Q: What is the target?

A: It is a secretion system C-terminal sorting domain-containing protein from Flavobacterium psychrotolerans, possibly just one domain of it. The site spans strands and loops, mixing hydrophobic and basic side chains.

Q: Here is the target sequence: MGSACKAHTEDLSNNTFIQGHVNFYPNPTFSKINIDLGNQSNFIGSKIKVTNILGQEIYNSMISQQIIEIPLSSIATRGLYFISLINGENKVITTKKIFLN

The starting binder is this nanobody: QVQLQESGGGLVQAGGSLRLSCAASGRTSSIDNMGWFRQAPGKEREFVAAVDLDFGFTYNADSVKGRFTISRDNAKNTVSLQMNSLKPEDTAVYYCAAASITTIRPELYQYWGQGTQVTVSS

Modelled complex:
């Protein structure tokens, strides 16, 4: 993300995720990060994307289950990263700053 | 609503050192990131170094890596830039800047100091 993190949307008419139900843990992490989508019922077609502070994408994955595990230490070095949740309409739902220690 | 006050600029011989400081005041609770940019005559303003205030992680431009160190005083909303092994090409006006997001892009920093001149003579 060469620019700032994208703003979170509160427009529920076009968004199947409720932003406050998504948890990222542990943060900071020494190895992996879990993304728990909560009990949201529709994540079909959604994806996650991880970018570094230069805005370069270092990881992406389609979402197929409620809890996604990303092995950050296997794909990145110590530093700050941004994990974006992107819905099936290709809209960014939320972006979370993660510190890999 | 955030004011930034720089200090510590000046004239120094090549190979020398200088320490810049920047104090933030006002509504500082909204700031996630503080750092330094510089602008030499005829050049665009460029990122130098910053610290993420949530996690304390510091990051530097490649051009100053290993020579400049950014640090913060947690109690005083102050960041400092220790500049060692200075070169004539480090001559510039140095600006303290702050943002509500972690970024290296100057257009995304909301708050700027007035700048302090650093001149490195050969």
């Amino acid at each position: 993300m060469g620019s700032a993190c994208k703003a979170h949307t509160e427009d529920l008419s076009n968004n199947t995720f409720i932003q406050g139900h998504v948890n990222f843990y542990p943060n900071p992490t020494f190895s992996k990060i879990n993304i728990d989508l909560g009990n949201q019922s529709n994540f079909i077609g959604s994806k996650i994307k991880v970018t570094n502070i230069l805005g370069q994408e270092i990881y992406n994955s389609m979402i197929s289950q409620q809890i996604i595990e990303i092995p950050l230490s296997s794909i990145a070095t110590r530093g700050l990263y941004f994990i974006s949740l992107i819905n099936g309409e290709n809209k960014v739902i939320t972006t979370k700053k993660i510190f890999l220690n | 609503q955030v004011q930034l006050q720089e200090s510590g600029g000046g004239l120094v011989q090549a190979g020398g050192s200088l320490r810049l400081s920047c104090a933030a005041s006002g509504r500082t609770s909204s700031i996630d990131n503080m750092g330094w940019f510089r602008q030499a005559p005829g050049k665009e303003r460029e990122f130098v170094a910053a610290v993420d205030l949530d996690f304390g992680f510091t990051y530097n431009a490649d051009s100053v890596k290993g020579r400049f160190t950014i640090s913060r005083d947690n109690a005083k909303n102050t960041v400092s830039l220790q500049m060692n092994s200075l070169k004539p090409e480090d001559t510039a006006v140095y600006y303290c800047a702050a943002a509500s997001i972690t970024t290296i892009r100057p257009e995304l920093y909301q708050y700027w100091g007035q700048g302090t001149q650093v001149t490195v003579s050969s």

How do they meet?

A: All structures and outcomes here are predictions, with no measured affinities behind them. Numbering runs sequentially along each chain. The binder's CDR2 loop covers target Leu80, Lys97 and Phe99, while CDR3 reaches target Ile53, Leu54 and Phe82. Each variant is made from the best design so far, the baseline, and compared with it.

Q: What happens with isoleucine in place of binder Phe57 and valine in place of Ile104?

A: Phe57, in CDR2, lies against target Arg78, Gly79, Leu80 and Phe99; Ile104, in CDR3, touches target Leu54. The variant is less likely to bind, by the model. Val104 adds packing and a backbone hydrogen bond with target Ile53, but Ile57 loses Arg78 and Gly79, suggesting that the ring's reach matters.

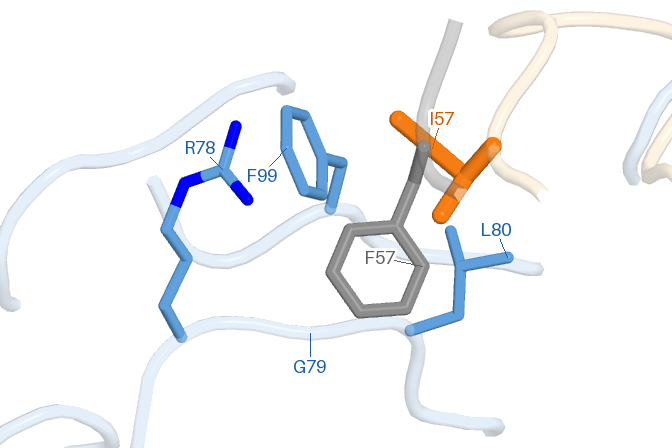
Isoleucine in place of Phe57 near target Arg78, Gly79, Leu80 and Phe99, with the old side chain gray, the new orange and target residues blue. In every panel, a dashed line is a polar contact in that particular model; the description keeps to bonds found in a majority of the models.

Q: And serine in place of Asp52, with proline in place of Leu108?

A: Asp52, in CDR2, touches target Leu80 and forms a salt bridge with Lys97; Leu108, in CDR3, has no stable contact. The model makes binding far less likely and finds no reliable pose. Either the lost charge or proline's backbone constraint could be responsible.

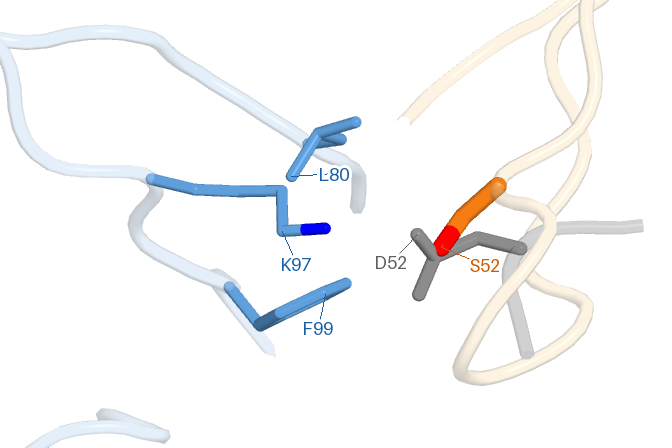
Serine in place of Asp52, with target Leu80, Lys97 and Phe99.

Q: What about glutamine in place of Phe55 and asparagine in place of Arg105?

A: Phe55, in CDR2, nestles among target Asn27, Pro28, Leu80, Lys97 and Phe99; Arg105, in CDR3, makes no lasting contact. This variant is far less likely to bind, by the model, and its placement is uncertain. Polar glutamine may cover that patch poorly, though the edits cannot be separated.

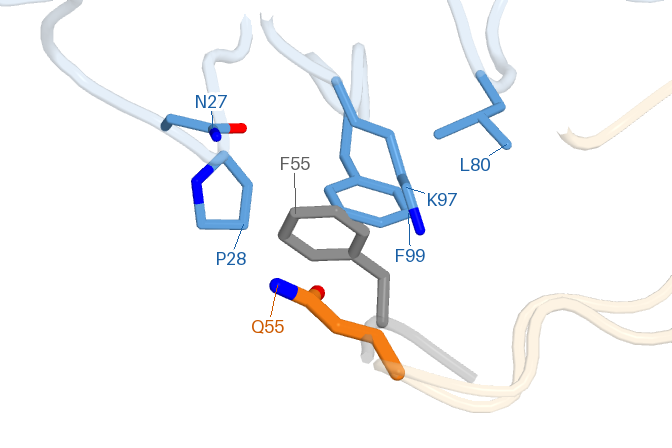
Glutamine in place of Phe55, with target Asn27, Pro28, Leu80, Lys97 and Phe99.

Q: How does glycine in place of Arg105 fare, with phenylalanine in place of Tyr109?

A: Neither CDR3 residue consistently touches the target. Predicted binding is far less likely, with no dependable pose. The contacts do not explain this; glycine's flexibility or the missing hydroxyl might unsettle the loop.

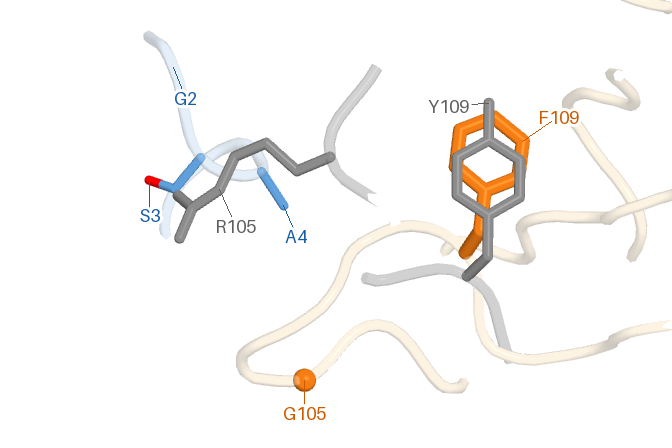
Glycine in place of Arg105 and phenylalanine in place of Tyr109, overlaid on the earlier pose near target Gly2, Ser3 and Ala4.

Q: What of isoleucine in place of Asn33 and valine in place of Ile101?

A: Asn33, in CDR1, has no stable contact, and Ile101, in CDR3, only grazes target Ala4. The variant is more likely to bind, by the model, and becomes the baseline. Neither new residue holds a target contact, so the reason is unclear.

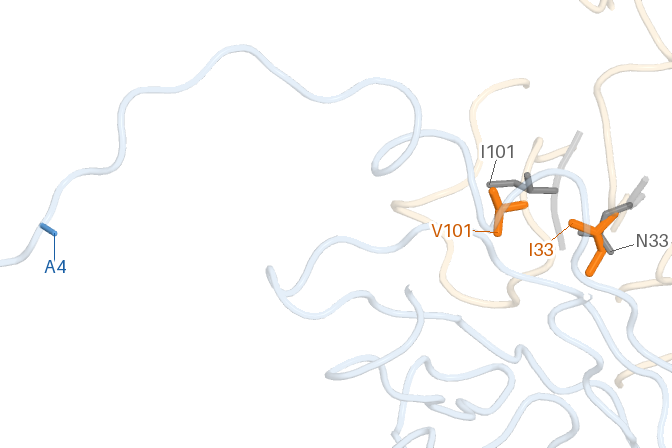
Valine in place of Ile101 and isoleucine in place of Asn33, with target Ala4.

Q: And tyrosine in place of Phe55, with leucine in place of Thr102?

A: Phe55 occupies the patch around target Pro28 and Phe99. Thr102, in CDR3, touches target Ile53, Phe82 and Lys97, hydrogen bonding to the lysine. By the model, binding is far less likely. No trustworthy pose emerges, but leucine lacks threonine's hydroxyl, which is one possible cause.

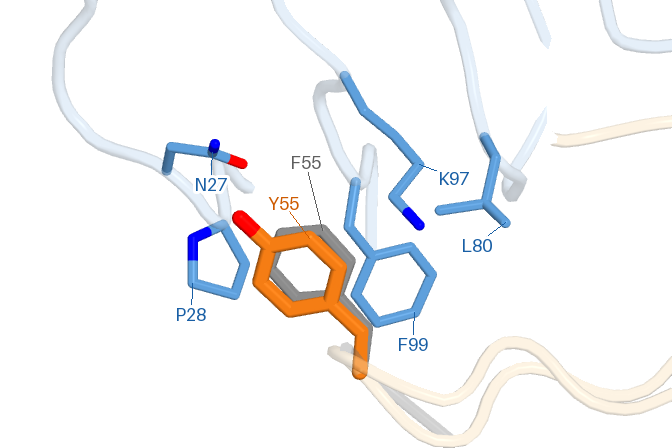
Tyrosine in place of Phe55, overlaid on the earlier pose near target Pro28, Lys97 and Phe99.

Q: What follows from valine in place of Asp52 and asparagine in place of Phe57?

A: Asp52 pairs with target Lys97, and Phe57 covers target Arg78 through Leu80 and Phe99. The model rates the variant far less likely to bind and cannot place it reliably. Removing a charge and an aromatic surface together probably strips CDR2 of much of its grip.

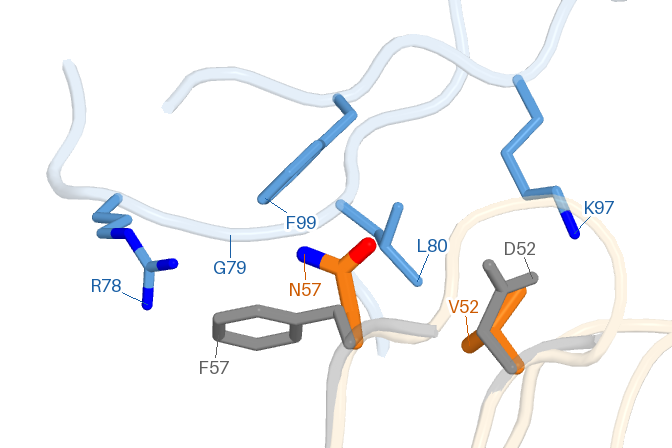
Asparagine in place of Phe57 and valine in place of Asp52, overlaid on the earlier pose near target Arg78, Leu80 and Lys97.

Q: How about tryptophan in place of Asp54 and glutamate in place of Thr102?

A: Both old residues engage target Lys97, Asp54 by a salt bridge from CDR2 and Thr102 by a hydrogen bond. Binding is far less likely, by the model, and the pose is unresolved. Tryptophan cannot form the salt bridge, and glutamate may sit poorly beside hydrophobic target Ile53 and Phe82.

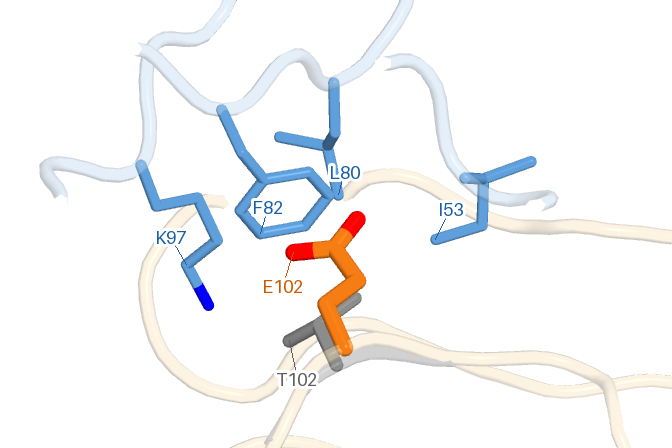
Glutamate in place of Thr102, overlaid on the earlier pose near target Ile53, Phe82 and Lys97.

Q: And lysine in place of Asp52, with histidine in place of Ile104?

A: Asp52 bridges to target Lys97, while Ile104 rests on target Ile53 and Leu54. The variant is predicted to be far less likely to bind, with no settled pose. The new lysine may repel Lys97, and histidine may be too polar for the hydrophobic pair.

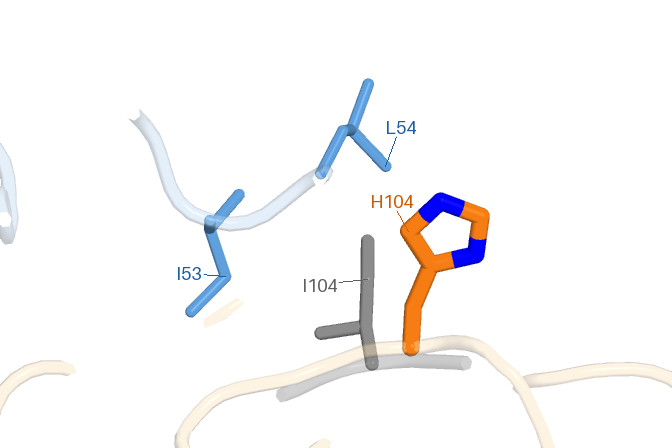
Histidine in place of Ile104, overlaid on the earlier pose near target Ile53 and Leu54.

Q: What about arginine in place of Tyr59 and tryptophan in place of Thr102?

A: Tyr59, in CDR2, touches target Ile53 and Leu80 and hydrogen bonds to the Leu80 backbone; Thr102 bonds to target Lys97. The model finds binding far less likely. Trp102 meets target Ile53, Leu80 and Phe82, but both hydrogen bonds vanish, Arg59 only skims the surface and binder Ile104 loses its contacts. Added bulk may displace CDR3.

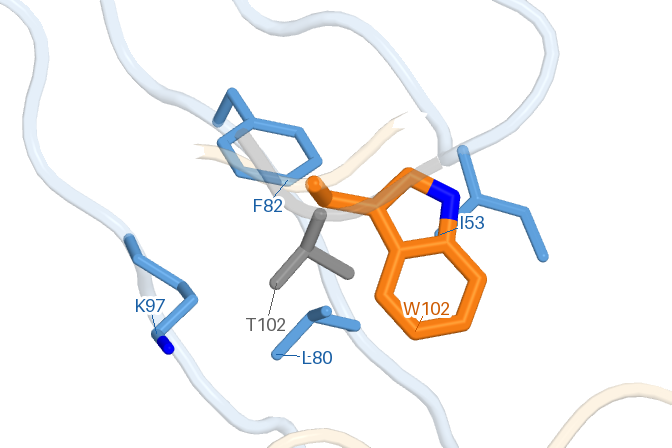
Tryptophan in place of Thr102, with target Ile53, Leu80, Phe82 and Lys97.

Q: What happens with tyrosine in place of Phe55 and leucine in place of Ile104?

A: Phe55 lies in the target's Pro28 and Phe99 patch, and Ile104 on target Ile53 and Leu54. By the model, this variant is more likely to bind, and both edits enter the baseline. Tyr55 keeps most of the ring's packing. Binder Leu104, through its backbone, and Thr103 now hydrogen bond to the target's Ile53 backbone, and binder Val101 reaches target Phe82, though some packing elsewhere is lost. CDR3 may be better seated. Since tyrosine is tolerated here, Leu102 looks the likelier problem in their earlier pairing.

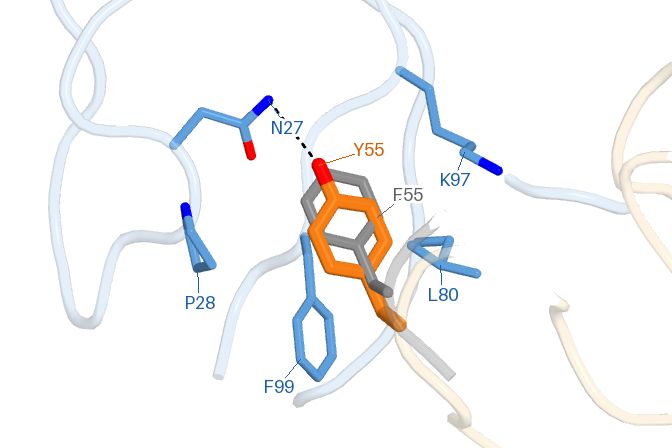
Tyrosine in place of Phe55, with target Asn27, Pro28, Leu80, Lys97 and Phe99.

Q: And leucine in place of Thr102, with valine in place of Thr103?

A: These CDR3 threonines hydrogen bond to target Lys97 and the Ile53 backbone, respectively. Modelled binding becomes far less likely, without a credible pose. Both hydroxyls are gone, suggesting that this stretch needs polar contacts.

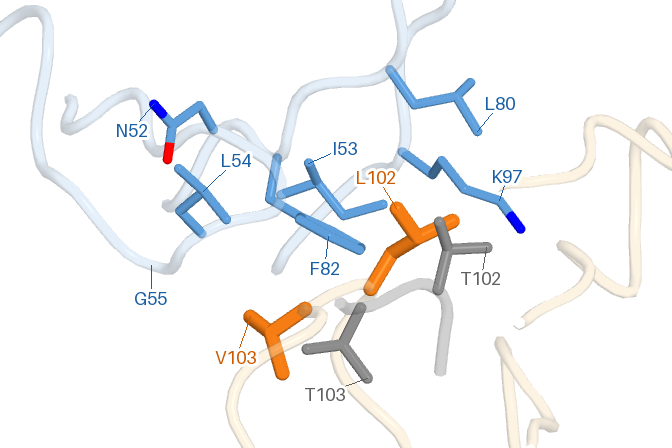
Leucine in place of Thr102 and valine in place of Thr103, with target Ile53, Phe82 and Lys97.

Q: How does phenylalanine in place of Tyr55 fare, with serine in place of Thr103?

A: Tyr55 touches target Pro28, Leu80, Lys97 and Phe99; Thr103 bonds to the target's Ile53 backbone. The variant is less likely to bind, by the model. Phe55 covers the same patch plus target Asn27, but Ser103 only brushes Ile53, and binder Leu104 loses its backbone bond. Threonine's methyl group may help orient the loop, although the lost tyrosine hydroxyl could also matter.

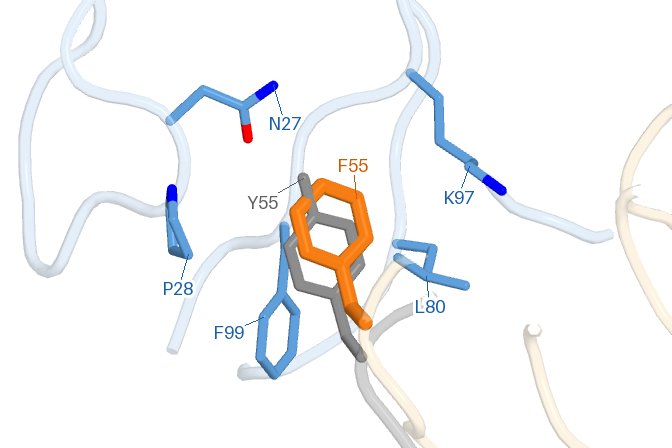
Phenylalanine in place of Tyr55, with target Asn27, Pro28, Leu80, Lys97 and Phe99.

Q: What of leucine in place of Phe57 and threonine in place of Arg105?

A: Phe57 covers target Arg78, Gly79 and Phe99, and Arg105 now leans on target Leu54. Binding comes out far less likely in the model. Leu57 trades Arg78 for target Leu80, and Thr105 makes no lasting contact. As with isoleucine, an aliphatic residue at 57 seems to lack the reach, but either edit could contribute.

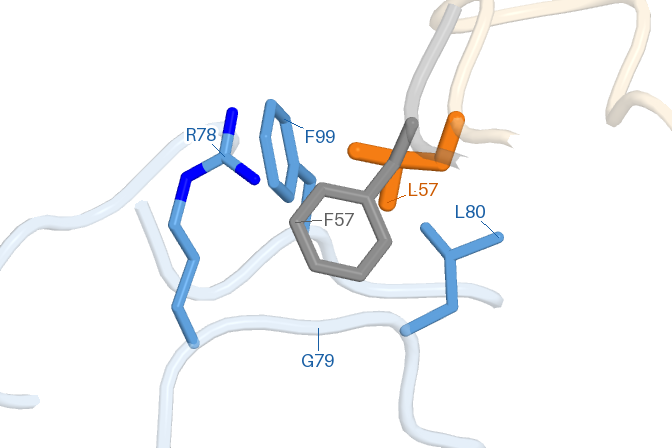
Leucine in place of Phe57, with target Arg78, Gly79, Leu80 and Phe99.

Q: And methionine in place of Tyr59, with glycine in place of Leu104?

A: Tyr59 bonds to the target's Leu80 backbone; Leu104 bonds to target Ile53 and touches Leu54. The model judges this variant far less likely to bind. The pose shifts, with Met59 against Ile53 and Leu54, Gly104 just reaching target Val92, and binder Thr102 and Thr103 losing their hydrogen bonds. The new packing apparently cannot replace what is lost.

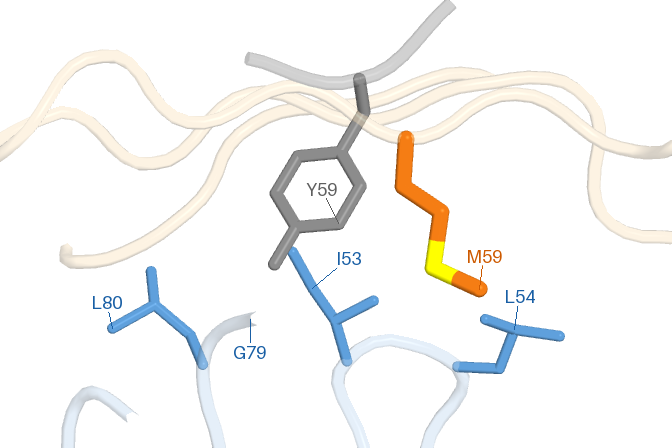
Methionine in place of Tyr59, with target Ile53, Leu54, Gly79 and Leu80.

Q: What about aspartate in place of Gly56 and isoleucine in place of Val101?

A: Gly56, in CDR2, has no stable contact, and Val101 touches target Phe82. Binding is more likely, by the model, so this becomes the baseline. Asp56 makes no lasting contact, and Ile101, the starting residue restored, stays on Phe82. Fuller packing or added negative charge near a basic site might help, but the contacts do not settle it.

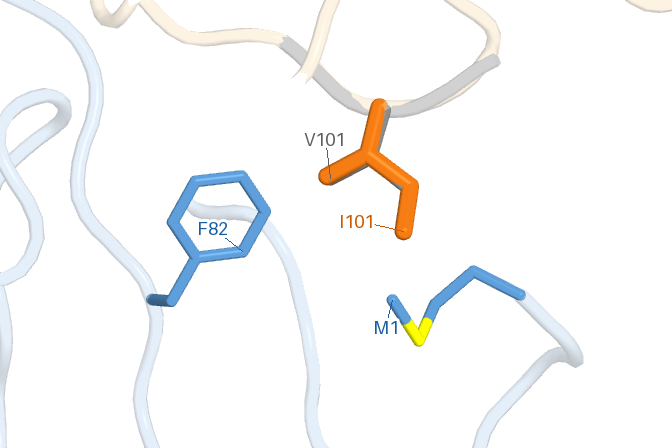
Isoleucine in place of Val101, with target Met1 and Phe82.

Q: How about serine in place of Tyr59 and lysine in place of Arg105?

A: Tyr59 touches target Ile53 and bonds to the Leu80 backbone; Arg105 touches target Leu54. The model rates the variant less likely to bind. Lys105 keeps its contact, whereas Ser59 loses the bond and hardly reaches Ile53, probably because it is too short.

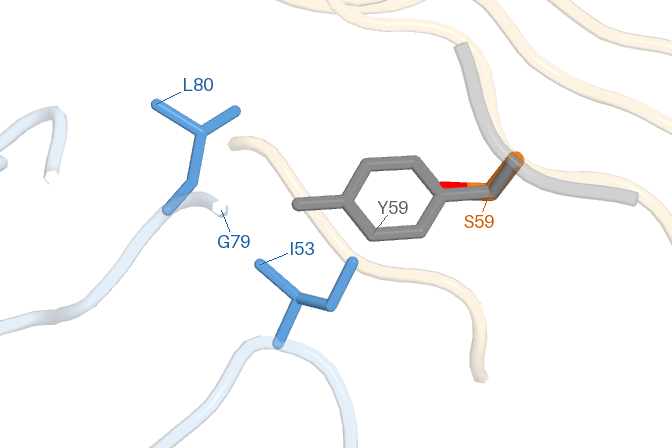
Serine in place of Tyr59, with target Ile53, Gly79 and Leu80.

Q: And tyrosine in place of Phe57, with glutamine in place of Thr103?

A: Phe57 rests on target Arg78, Gly79 and Phe99, and Thr103 bonds to the target's Ile53 backbone. By the model, the variant is far less likely to bind. Tyr57 keeps the packing and adds a hydrogen bond to the Arg78 backbone, while Gln103 loses the Ile53 bond, making glutamine the likelier cause.

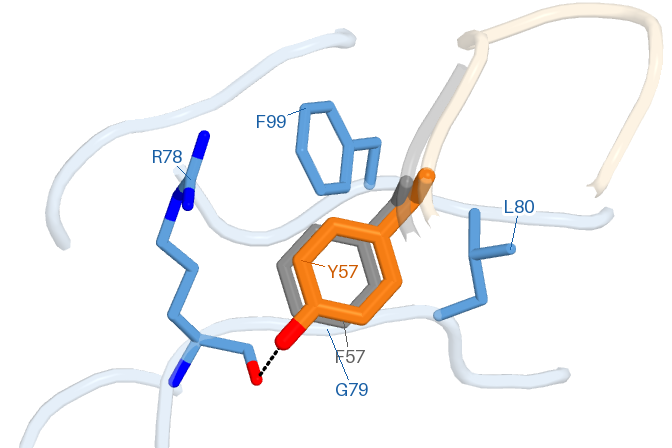
Tyrosine in place of Phe57, with target Arg78, Gly79, Leu80 and Phe99.

Q: What happens with arginine in place of Pro106 and leucine in place of Gln110?

A: Neither CDR3 residue has a stable target contact. The variant is more likely to bind, by the model, and becomes the baseline. The new residues also lack steady contacts, but the pose shifts. Binder Asp32 meets target Lys97 and binder Ile33 meets target Ile53 and Leu80, while binder Asp52 loses its salt bridge. Removing proline may let the loop rearrange, though neither edit is tested alone.

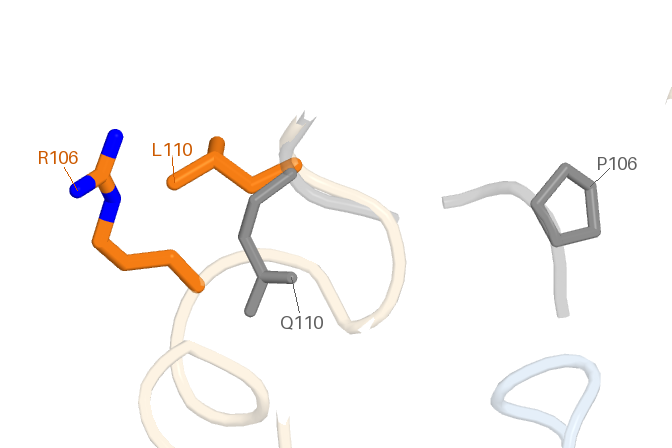
Arginine in place of Pro106 and leucine in place of Gln110, with the old binder overlaid on the new pose and no target residue close enough to draw.

Q: Which design is best overall?

A: That last baseline, which the model finds far more likely to bind than the start. It carries Ile33, Tyr55, Asp56, Leu104, Arg106 and Leu110.

Its sequence is: QVQLQESGGGLVQAGGSLRLSCAASGRTSSIDIMGWFRQAPGKEREFVAAVDLDYDFTYNADSVKGRFTISRDNAKNTVSLQMNSLKPEDTAVYYCAAASITTLRRELYLYWGQGTQVTVSS

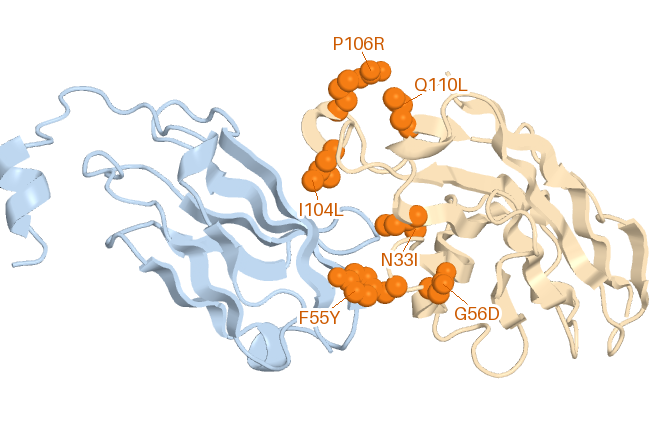
The final complex, target pale blue and binder pale orange, with side chains that differ from the start as orange spheres.

Q: What does this target want from a binder?

A: The predictions favor acidic residues around target Lys97, finally binder Asp32 and Asp54, with Asp52 retained against target Leu80. They favor aromatic rings in CDR2: Tyr55 on target Pro28 and Phe99, Phe57 reaching target Arg78, and Tyr59 bonding to the target's Leu80 backbone. The target's Ile53, Leu54 and Phe82 patch takes hydrophobic partners, namely binder Ile33, framework Phe47, Ile101, Leu104 and Leu108, while binder Tyr109 bonds to the Ile53 backbone.

They disfavor variants that remove those CDR2 rings or acids, put glycine at 104 or 105, or replace Thr102 or Thr103, although the threonines' hydrogen bonds belong to the earlier pose. Because the edits come in pairs, each single-position preference remains an inference.